# Mutational analysis of a nanobody designed against a SpoIIAA-like protein

Target, a SpoIIAA-like protein from Thiomicrorhabdus: MGFTLHRDDENNLLHAHYEKETSYQDRIDLLDQLIEVLKIQPMMNVLINVSEAESHMSDDEQLEYGKRLARHAHYFLRNKTAIVKKHHNPHPFILVSAYAEGLDSIVEFSKVTEALAWINGEIS

Starting nanobody, numbered sequentially along the chain: QVQLVESGGGLVQSGDSLRLSCTASGRNVGLKPMGWYRQAPGKRRELVADINSDGIAAYADSVKGRFTISRDNTKDTVYLQMNSLKPEDTAVYYCNALDPEYDEDYWGKGTQVTVSS

Here is the predicted structure of the unmutated complex.
Amino acid sequence: MGFTLHRDDENNLLHAHYEKETSYQDRIDLLDQLIEVLKIQPMMNVLINVSEAESHMSDDEQLEYGKRLARHAHYFLRNKTAIVKKHHNPHPFILVSAYAEGLDSIVEFSKVTEALAWINGEIS
Amino acid sequence: QVQLVESGGGLVQSGDSLRLSCTASGRNVGLKPMGWYRQAPGKRRELVADINSDGIAAYADSVKGRFTISRDNTKDTVYLQMNSLKPEDTAVYYCNALDPEYDEDYWGKGTQVTVSS
Repeated sequence: MGFTLHRDDENNLLHAHYEKETSYQDRIDLLDQLIEVLKIQPMMNVLINVSEAESHMSDDEQLEYGKRLARHAHYFLRNKTAIVKKHHNPHPFILVSAYAEGLDSIVEFSKVTEALAWINGEIS
Repeated sequence: QVQLVESGGGLVQSGDSLRLSCTASGRNVGLKPMGWYRQAPGKRRELVADINSDGIAAYADSVKGRFTISRDNTKDTVYLQMNSLKPEDTAVYYCNALDPEYDEDYWGKGTQVTVSS
């Protein structure tokens, strides 16, 4: 249960992966850990793979997660953040885009290979 | 409180150069991470260049090799030297400074850069 977070300094990339059984607290803990890394290395890119997570946040949880993210949105302005997910429902990271007037630094993908290509500047 | 004042925008021809400046003032800002962003009409705002507190720079692929970010810490000023300008570089350019100590960031008002062919 939970998530994994792997720091790949060679590729300037922070890998986050949600496991099948992910709690709301796991999502908060991951966000807080990402922010602590970005406080020190604000240019490190981020890949968040939520495609294997089978649990869903309630509407109230999504709103509260989004508020927490919006308060710290400025840590996601100097890097690329890729979110890999199965579903078309917007991820709460959309609030970062609204904060930064549609900043093109956070993008959703259906496949890890597409996300990595975008992070590495191989596709737009 | 931190205030960012931008200058150096204008209308130029393709192939020309411009130098943007962004000076931070107010609360002593020290060596904060600072960067330049741009937004063209109908497009999302994008990172152009960033310089960390240690002076390490990063660039968007579209400007790498043409633009250079630098800083003068004695003046709390960040510069963007823009060479070989293209019409695609036409945008409002914004300065941003990150302040992790207070969990805040700051934006300038933006300066227009227009590159005609």

All structures and outcomes reported here were predicted computationally and have not been verified by measurement.

## The CDR loops around target Pro42, Met43 and Arg78

In round 1, the nanobody mutation Ile56Thr was predicted to stabilize binding. In CDR2, Ile56 had only grazed target Met43, whereas the smaller threonine packed against it, suggesting a better fit beside the methionine. The variant became the template, the best design so far and the basis for further mutations.

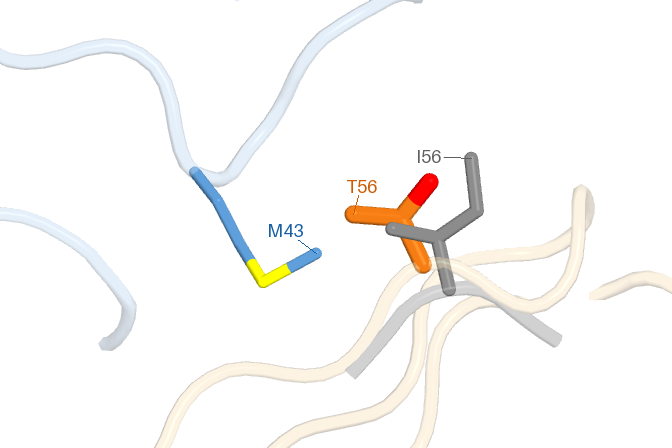
Ile56Thr beside target Met43, with the old side chain in gray, the new one in orange and the target residue in blue. Throughout, dashed lines are the polar contacts of just the one model drawn; a bond that most other predictions lack is treated as absent in the text.

In round 2, the Pro33His variant was expected to bind far less strongly than the template. Pro33 in CDR1 had rested against target Pro42, a compact nonpolar pairing. The variant could not be placed reliably on the target, which left the cause unclear, and it was discarded.

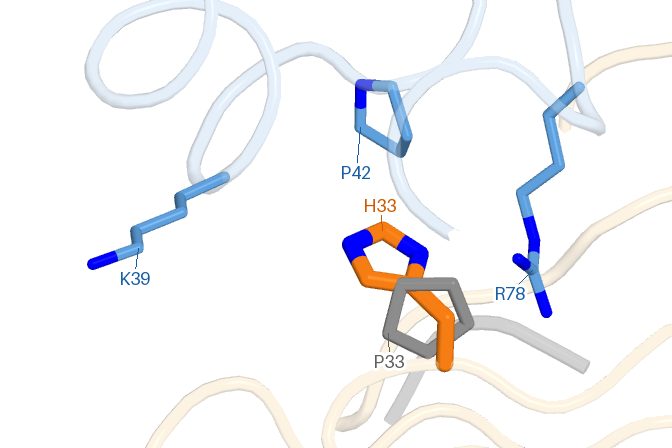
Pro33His with target Lys39, Pro42 and Arg78.

Introducing Gly35Leu/Ala58Pro/Leu98Lys in round 3 greatly lowered predicted binding. Leu98 in CDR3 had packed against target Pro42, His74 and Tyr75, while Gly35 and Ala58 had lightly contacted target Arg78 and Met43, respectively. No dependable complex emerged. A charged lysine may have suited the ring-lined patch poorly, but its effect was not isolated. The template was retained.

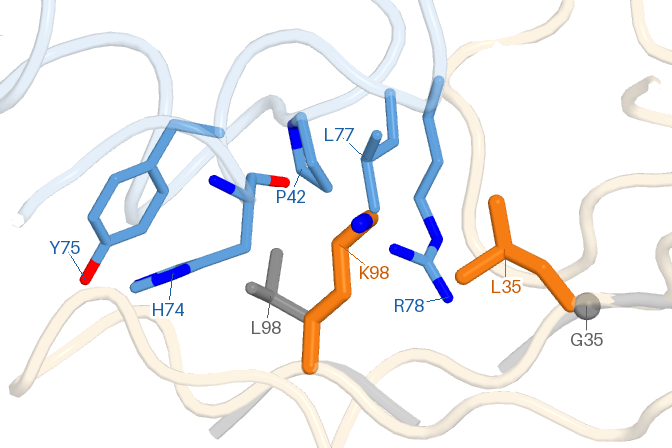
Leu98Lys and Gly35Leu overlaid on the template complex, with target Pro42, His74, Tyr75, Leu77 and Arg78.

In round 4, predicted affinity for Asn52Val/Pro100Phe fell sharply. Asn52 in CDR2 had lain against target Pro42 and Met43, and Pro100 in CDR3 against target Lys39. The rejected variant had no well-defined binding mode. Loss of either the polar amide or the loop-stiffening proline could have contributed.

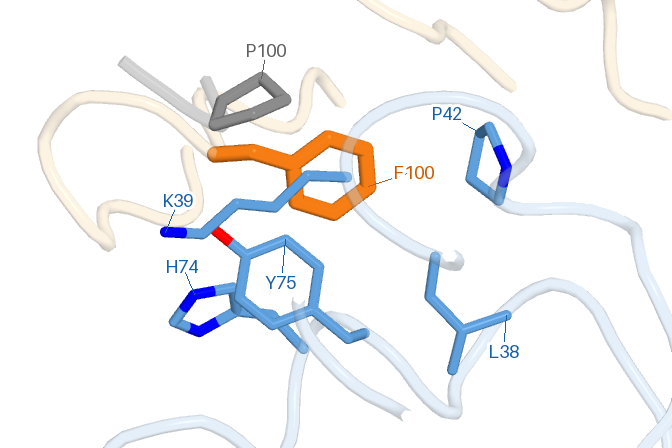
Pro100Phe overlaid on the template complex, with target Leu38, Lys39, Pro42, His74 and Tyr75.

The round 5 variant, Asp50Ser/Asn52Trp/Leu98Trp, was modelled as a much worse binder. It removed the CDR2 carboxylate that had formed a salt bridge with target Arg78 and put bulky rings at positions that had contacted target Pro42. Lost charge pairing and crowding were both plausible, although no reliable structure was obtained. The template stood.

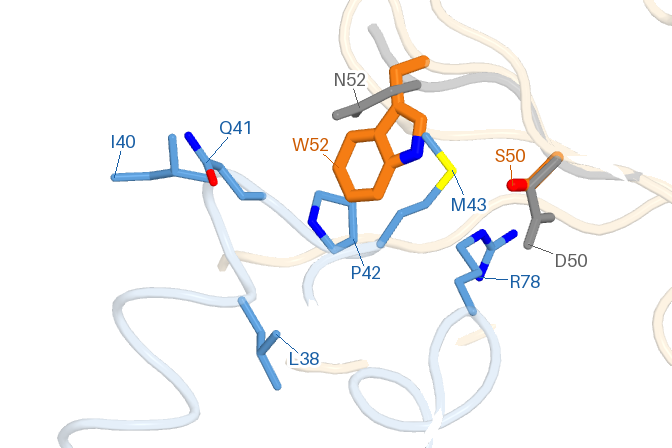
Asn52Trp and Asp50Ser overlaid on the template complex, with target residues including Ile40, Pro42, Met43 and Arg78.

For Ala97Arg/Asp103Gly in round 6, the computed verdict was strong destabilization of binding. In CDR3, Asp103 had made a hydrogen bond to target Tyr75 and a backbone hydrogen bond to target His74, and Ala97 had brushed target Arg78. The variant lacked a credible placement and was dropped. Glycine may have loosened the loop, or the new arginine may have repelled the target's.

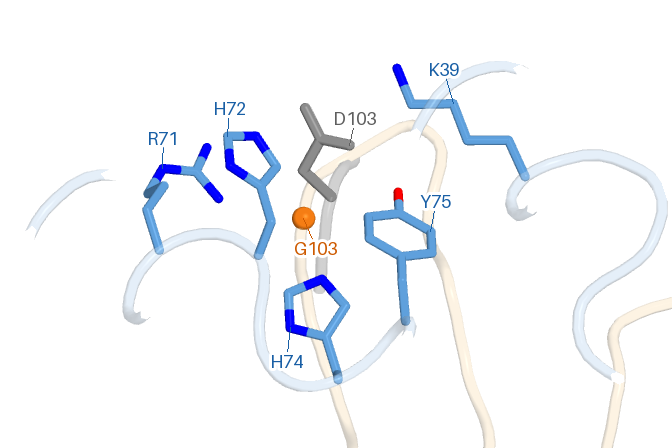
Asp103Gly overlaid on the template complex, with target Lys39, Arg71, His72, His74 and Tyr75.

In round 7, Pro33Glu/Asp50Ile/Thr56His was predicted to bind far more weakly than the template. The replaced residues had together contacted target Pro42, Met43 and Arg78, and isoleucine could not preserve the salt bridge of Asp50. No new contacts could be assigned with confidence, and the mutations were not kept.

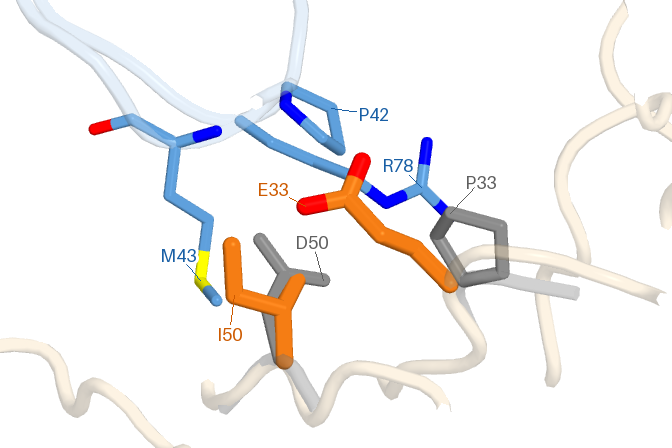
Asp50Ile and Pro33Glu overlaid on the template complex, with target Pro42, Met43 and Arg78.

Introducing Ala58Trp alone in round 8 sharply reduced predicted binding. This CDR2 alanine had only just reached target Met43. The much larger indole was apparently not accommodated in this background, but the modelled complex was too uncertain to show why. The template was unchanged.

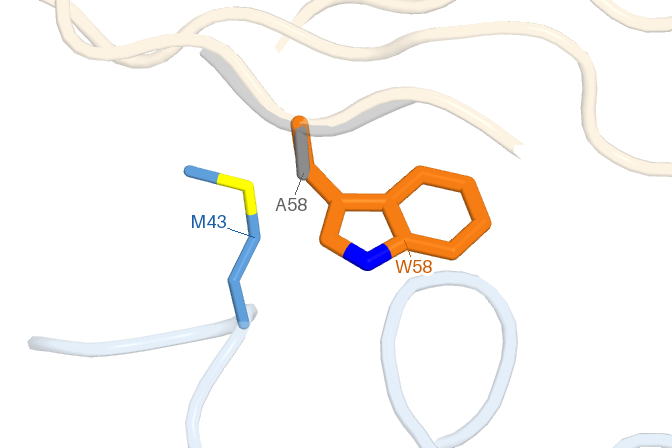
Ala58Trp overlaid on the template complex, with target Met43.

In round 9, predicted affinity for Gly35Gln/Asp50Trp dropped steeply. Both positions had faced target Arg78, so the pair presumably crowded the arginine while removing its acidic partner. The variant had no convincing bound arrangement and was set aside.

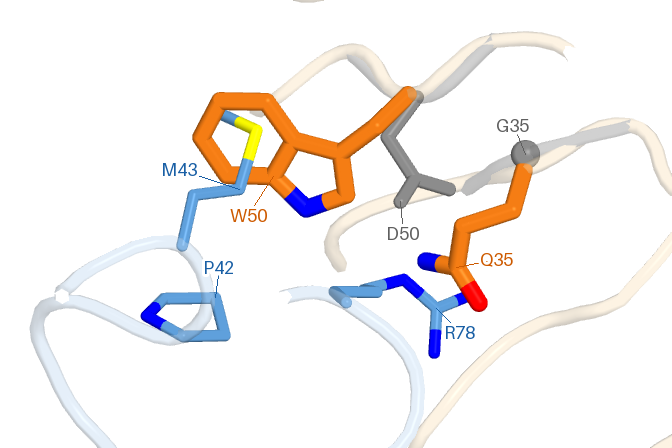
Asp50Trp and Gly35Gln overlaid on the template complex, with target Pro42, Met43 and Arg78.

The round 10 variant, Pro33His/Ala58Trp, was predicted to bind the target better. His33 kept the proline's contact with target Pro42 and also reached target Met43 and Arg78. Trp58 packed against the same methionine, a side chain that generally pairs well with aromatic rings. Asp50 lost its packing with target Arg78 but kept the salt bridge, and Asn52 lost contact with target Pro42. Each mutation had been highly unfavorable alone, so the benefit appeared to require both, for reasons the contacts did not reveal. This variant became the template.

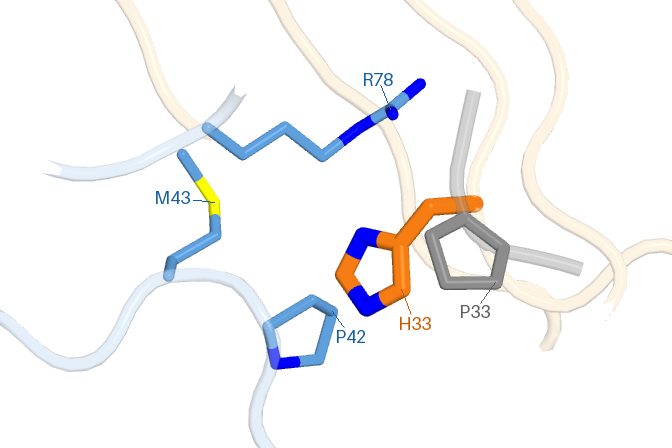
Pro33His with target Pro42, Met43 and Arg78.

## CDR3 near target His74 and the neighboring loops

In round 11, Ala97Ile/Glu104Arg/Asp105Glu was computed to be strongly destabilizing for binding. These CDR3 positions kept their contacts, with 97 grazing target Arg78, 104 grazing target His74 and 105 packing against that histidine. Elsewhere, His33 lost its packing with target Arg78, as did framework Trp107 with target Leu77. These shifts did not clearly explain so large a decline, and the template was retained.

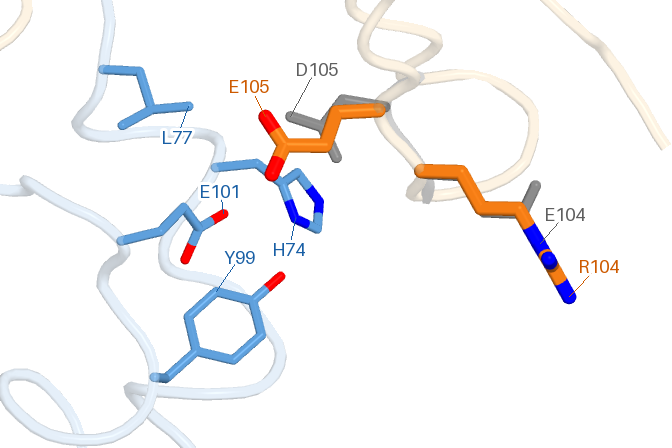
Asp105Glu and Glu104Arg with target His74, Leu77, Tyr99 and Glu101.

In round 12, the Asp105Met variant was expected to bind less strongly than the template. Methionine preserved the contact with target His74 and extended to target Leu77. In the framework, Tyr37 gained packing with target Leu103, and Leu47 with target Met43. However, His33 no longer packed against target Arg78, nor Trp107 against target Leu77. The added nonpolar contacts were evidently insufficient here, and the variant was not adopted.

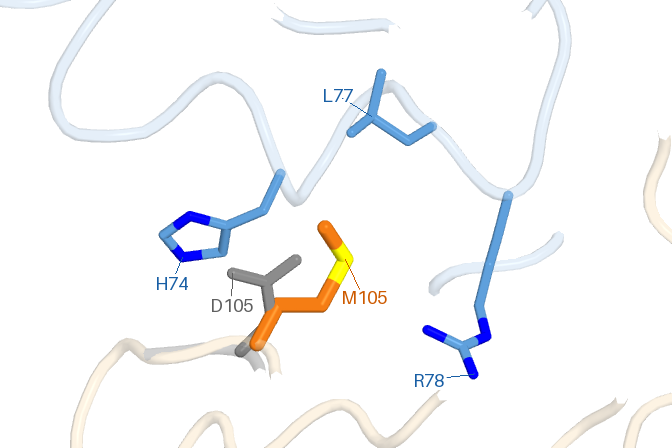
Asp105Met with target His74, Leu77 and Arg78.

Introducing Asn52Leu in round 13 greatly lowered predicted binding. Neither side chain contacted the target consistently in this background, although packing against target Arg78 passed from His33 to Asp50. Direct contacts thus offered little explanation, and the asparagine may instead have supported the shape of CDR2. It was kept.

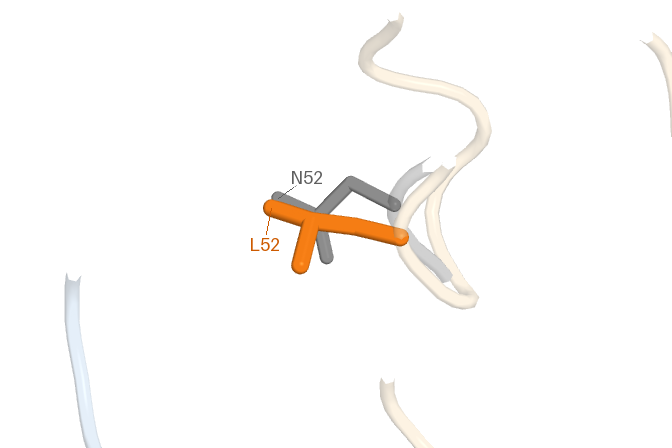
Asn52Leu, with no target residue near enough to be drawn.

In round 14, predicted affinity for Gly35Tyr/Pro100Ile went far down. Gly35 had lain at the edge of target Arg78, and Pro100 against target Lys39. Bulk at the glycine site or an altered CDR3 backbone might have been responsible, but the variant could not be positioned reliably and was discarded.

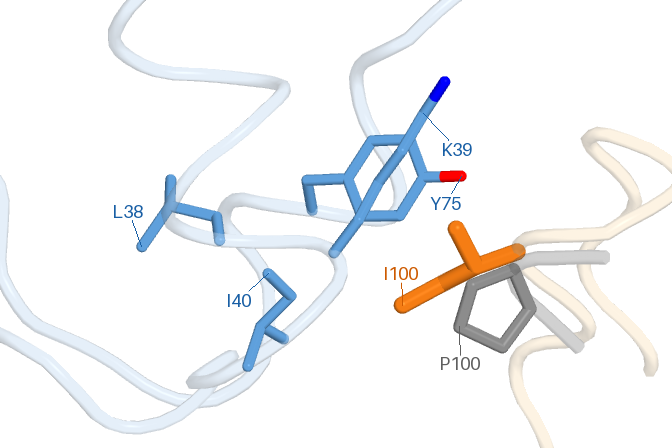
Pro100Ile overlaid on the template complex, with target Leu38, Lys39, Ile40 and Tyr75.

The round 15 variant, Asp50Thr/Asp103Asn/Asp105Asn, was modelled as binding much worse. Asp50 had paired with target Arg78, Asp103 had hydrogen-bonded to target His72, His74 and Tyr75, and Asp105 had rested on target His74. Neutralizing all three probably weakened complementarity with this rather basic surface. No trustworthy complex resulted, and the template stood.

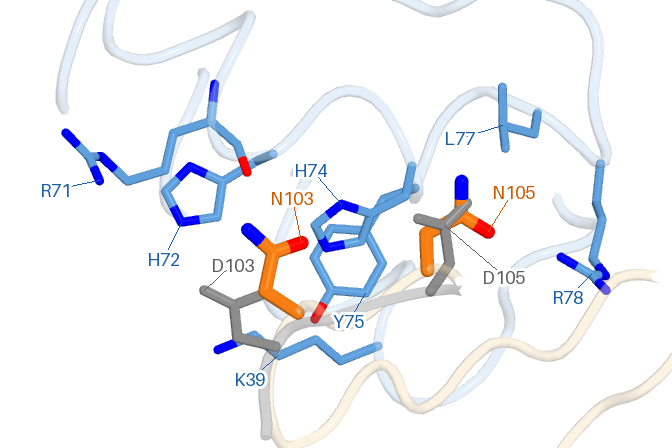
Asp103Asn and Asp105Asn overlaid on the template complex, with target residues including Lys39, His72, His74, Tyr75 and Arg78.

For Asp105Ile in round 16, the predicted effect on binding was destabilizing. Isoleucine still contacted target His74 but, unlike the longer methionine, did not pack against target Leu77. Trp107 also lost that leucine, and Asn96 in CDR3 lost its backbone hydrogen bond to target Arg78. The branched side chain may have shifted the loop, and it was not carried forward.

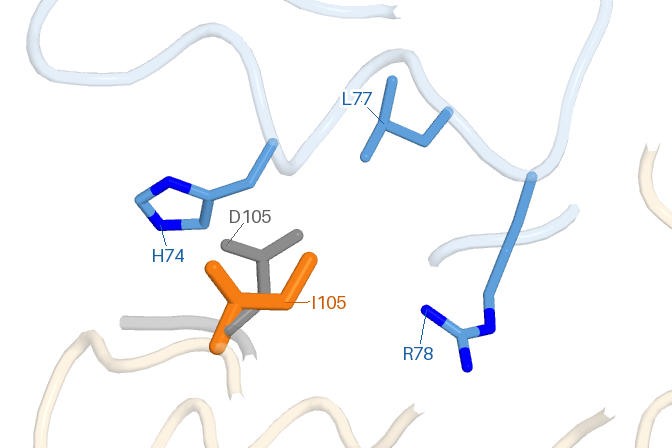
Asp105Ile with target His74, Leu77 and Arg78.

In round 17, Leu98Ile/Pro100His was computed to bind far less strongly than the template. Leu98 had fitted among target Pro42, His74 and Tyr75, with Pro100 beside target Lys39. Altered branching or loss of the proline could have disturbed this fit, although the variant's binding mode remained unresolved. Neither mutation was kept.

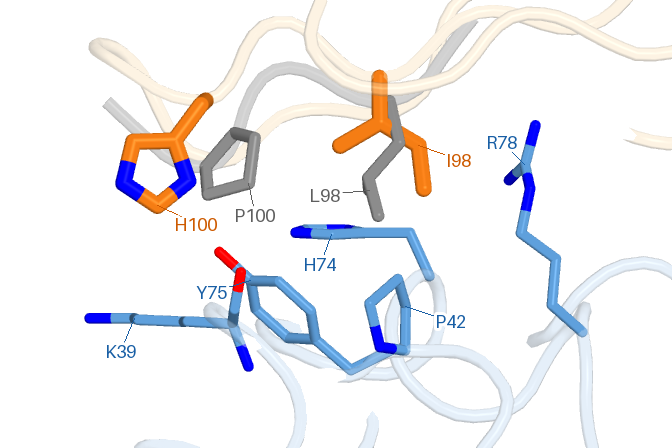
Leu98Ile and Pro100His overlaid on the template complex, with target Lys39, Pro42, His74, Tyr75 and Arg78.

Introducing Asn28Thr/Leu31Gly/Asp105Met in round 18 raised predicted binding. CDR1 positions 28 and 31 made no persistent target contact before or after mutation, while Met105 again spanned target His74 and Leu77. His33 exchanged its packing against target Arg78 for a backbone hydrogen bond to it, and gained a hydrogen bond to the backbone of target Lys39. As in round 12, Tyr37 gained contact with target Leu103 and Trp107 lost target Leu77. Because Asp105Met alone had been unfavorable, one or both CDR1 mutations probably helped indirectly, perhaps by repositioning His33. All three were retained.

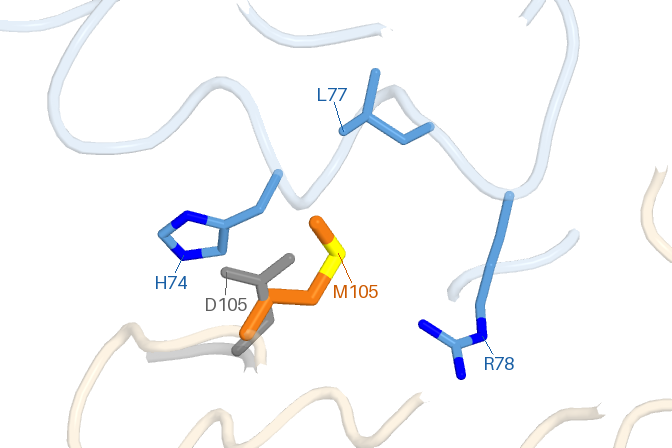
Asp105Met with target His74, Leu77 and Arg78.

## The interface as a whole

The round 18 variant was the best overall, differing from the starting nanobody by Asn28Thr/Leu31Gly/Pro33His/Ile56Thr/Ala58Trp/Asp105Met. It was predicted to bind far better than the start, and its interface was modelled with moderate confidence.

Final nanobody: QVQLVESGGGLVQSGDSLRLSCTASGRTVGGKHMGWYRQAPGKRRELVADINSDGTAWYADSVKGRFTISRDNTKDTVYLQMNSLKPEDTAVYYCNALDPEYDEMYWGKGTQVTVSS

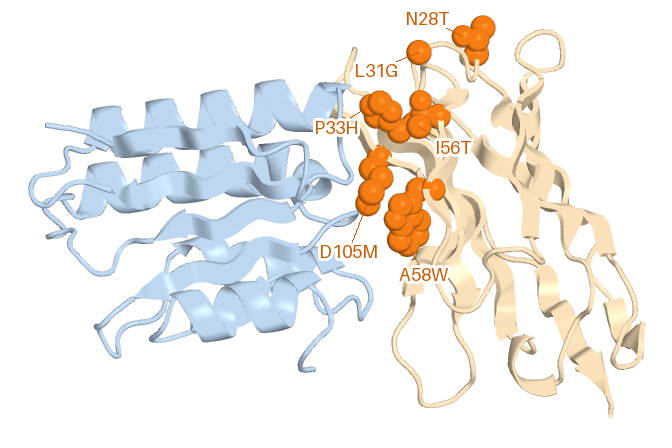
The whole final complex, with the target in pale blue, the nanobody in pale orange and side chains that differ from the start as orange spheres.

The predictions favored a binder with acidic and polar groups facing the target's basic residues. In the final model, Asp50 formed a salt bridge with target Arg78, which also hydrogen-bonded with Asn96 and His33. Asp103 paired with target Lys39 and hydrogen-bonded to target His74 and Tyr75, while Asn52 bonded to the backbone of target Ile40.

Around these groups, the favored side chains were nonpolar or aromatic: Leu98 against target Pro42, His74, Tyr75 and Arg78, Pro100 against target Lys39, and His33 and Trp58 against target Pro42 and Met43, respectively. A flexible methionine at 105 reached target Leu77. The framework also contributed, with Leu47 on target Met43 and Arg78, Tyr37 and Arg45 on target Leu103, and Arg44 paired with target Asp104.

The predictions disfavored leucine at binder position 52 and isoleucine at 105. They also disfavored every variant that replaced Asp50, Leu98, Pro100 or Asp103, or enlarged Gly35 or Ala97, although none of those changes was tested alone. Context mattered for the favorable changes: His33 and Trp58 were favored only as a pair, and Met105 only alongside Thr28 and Gly31.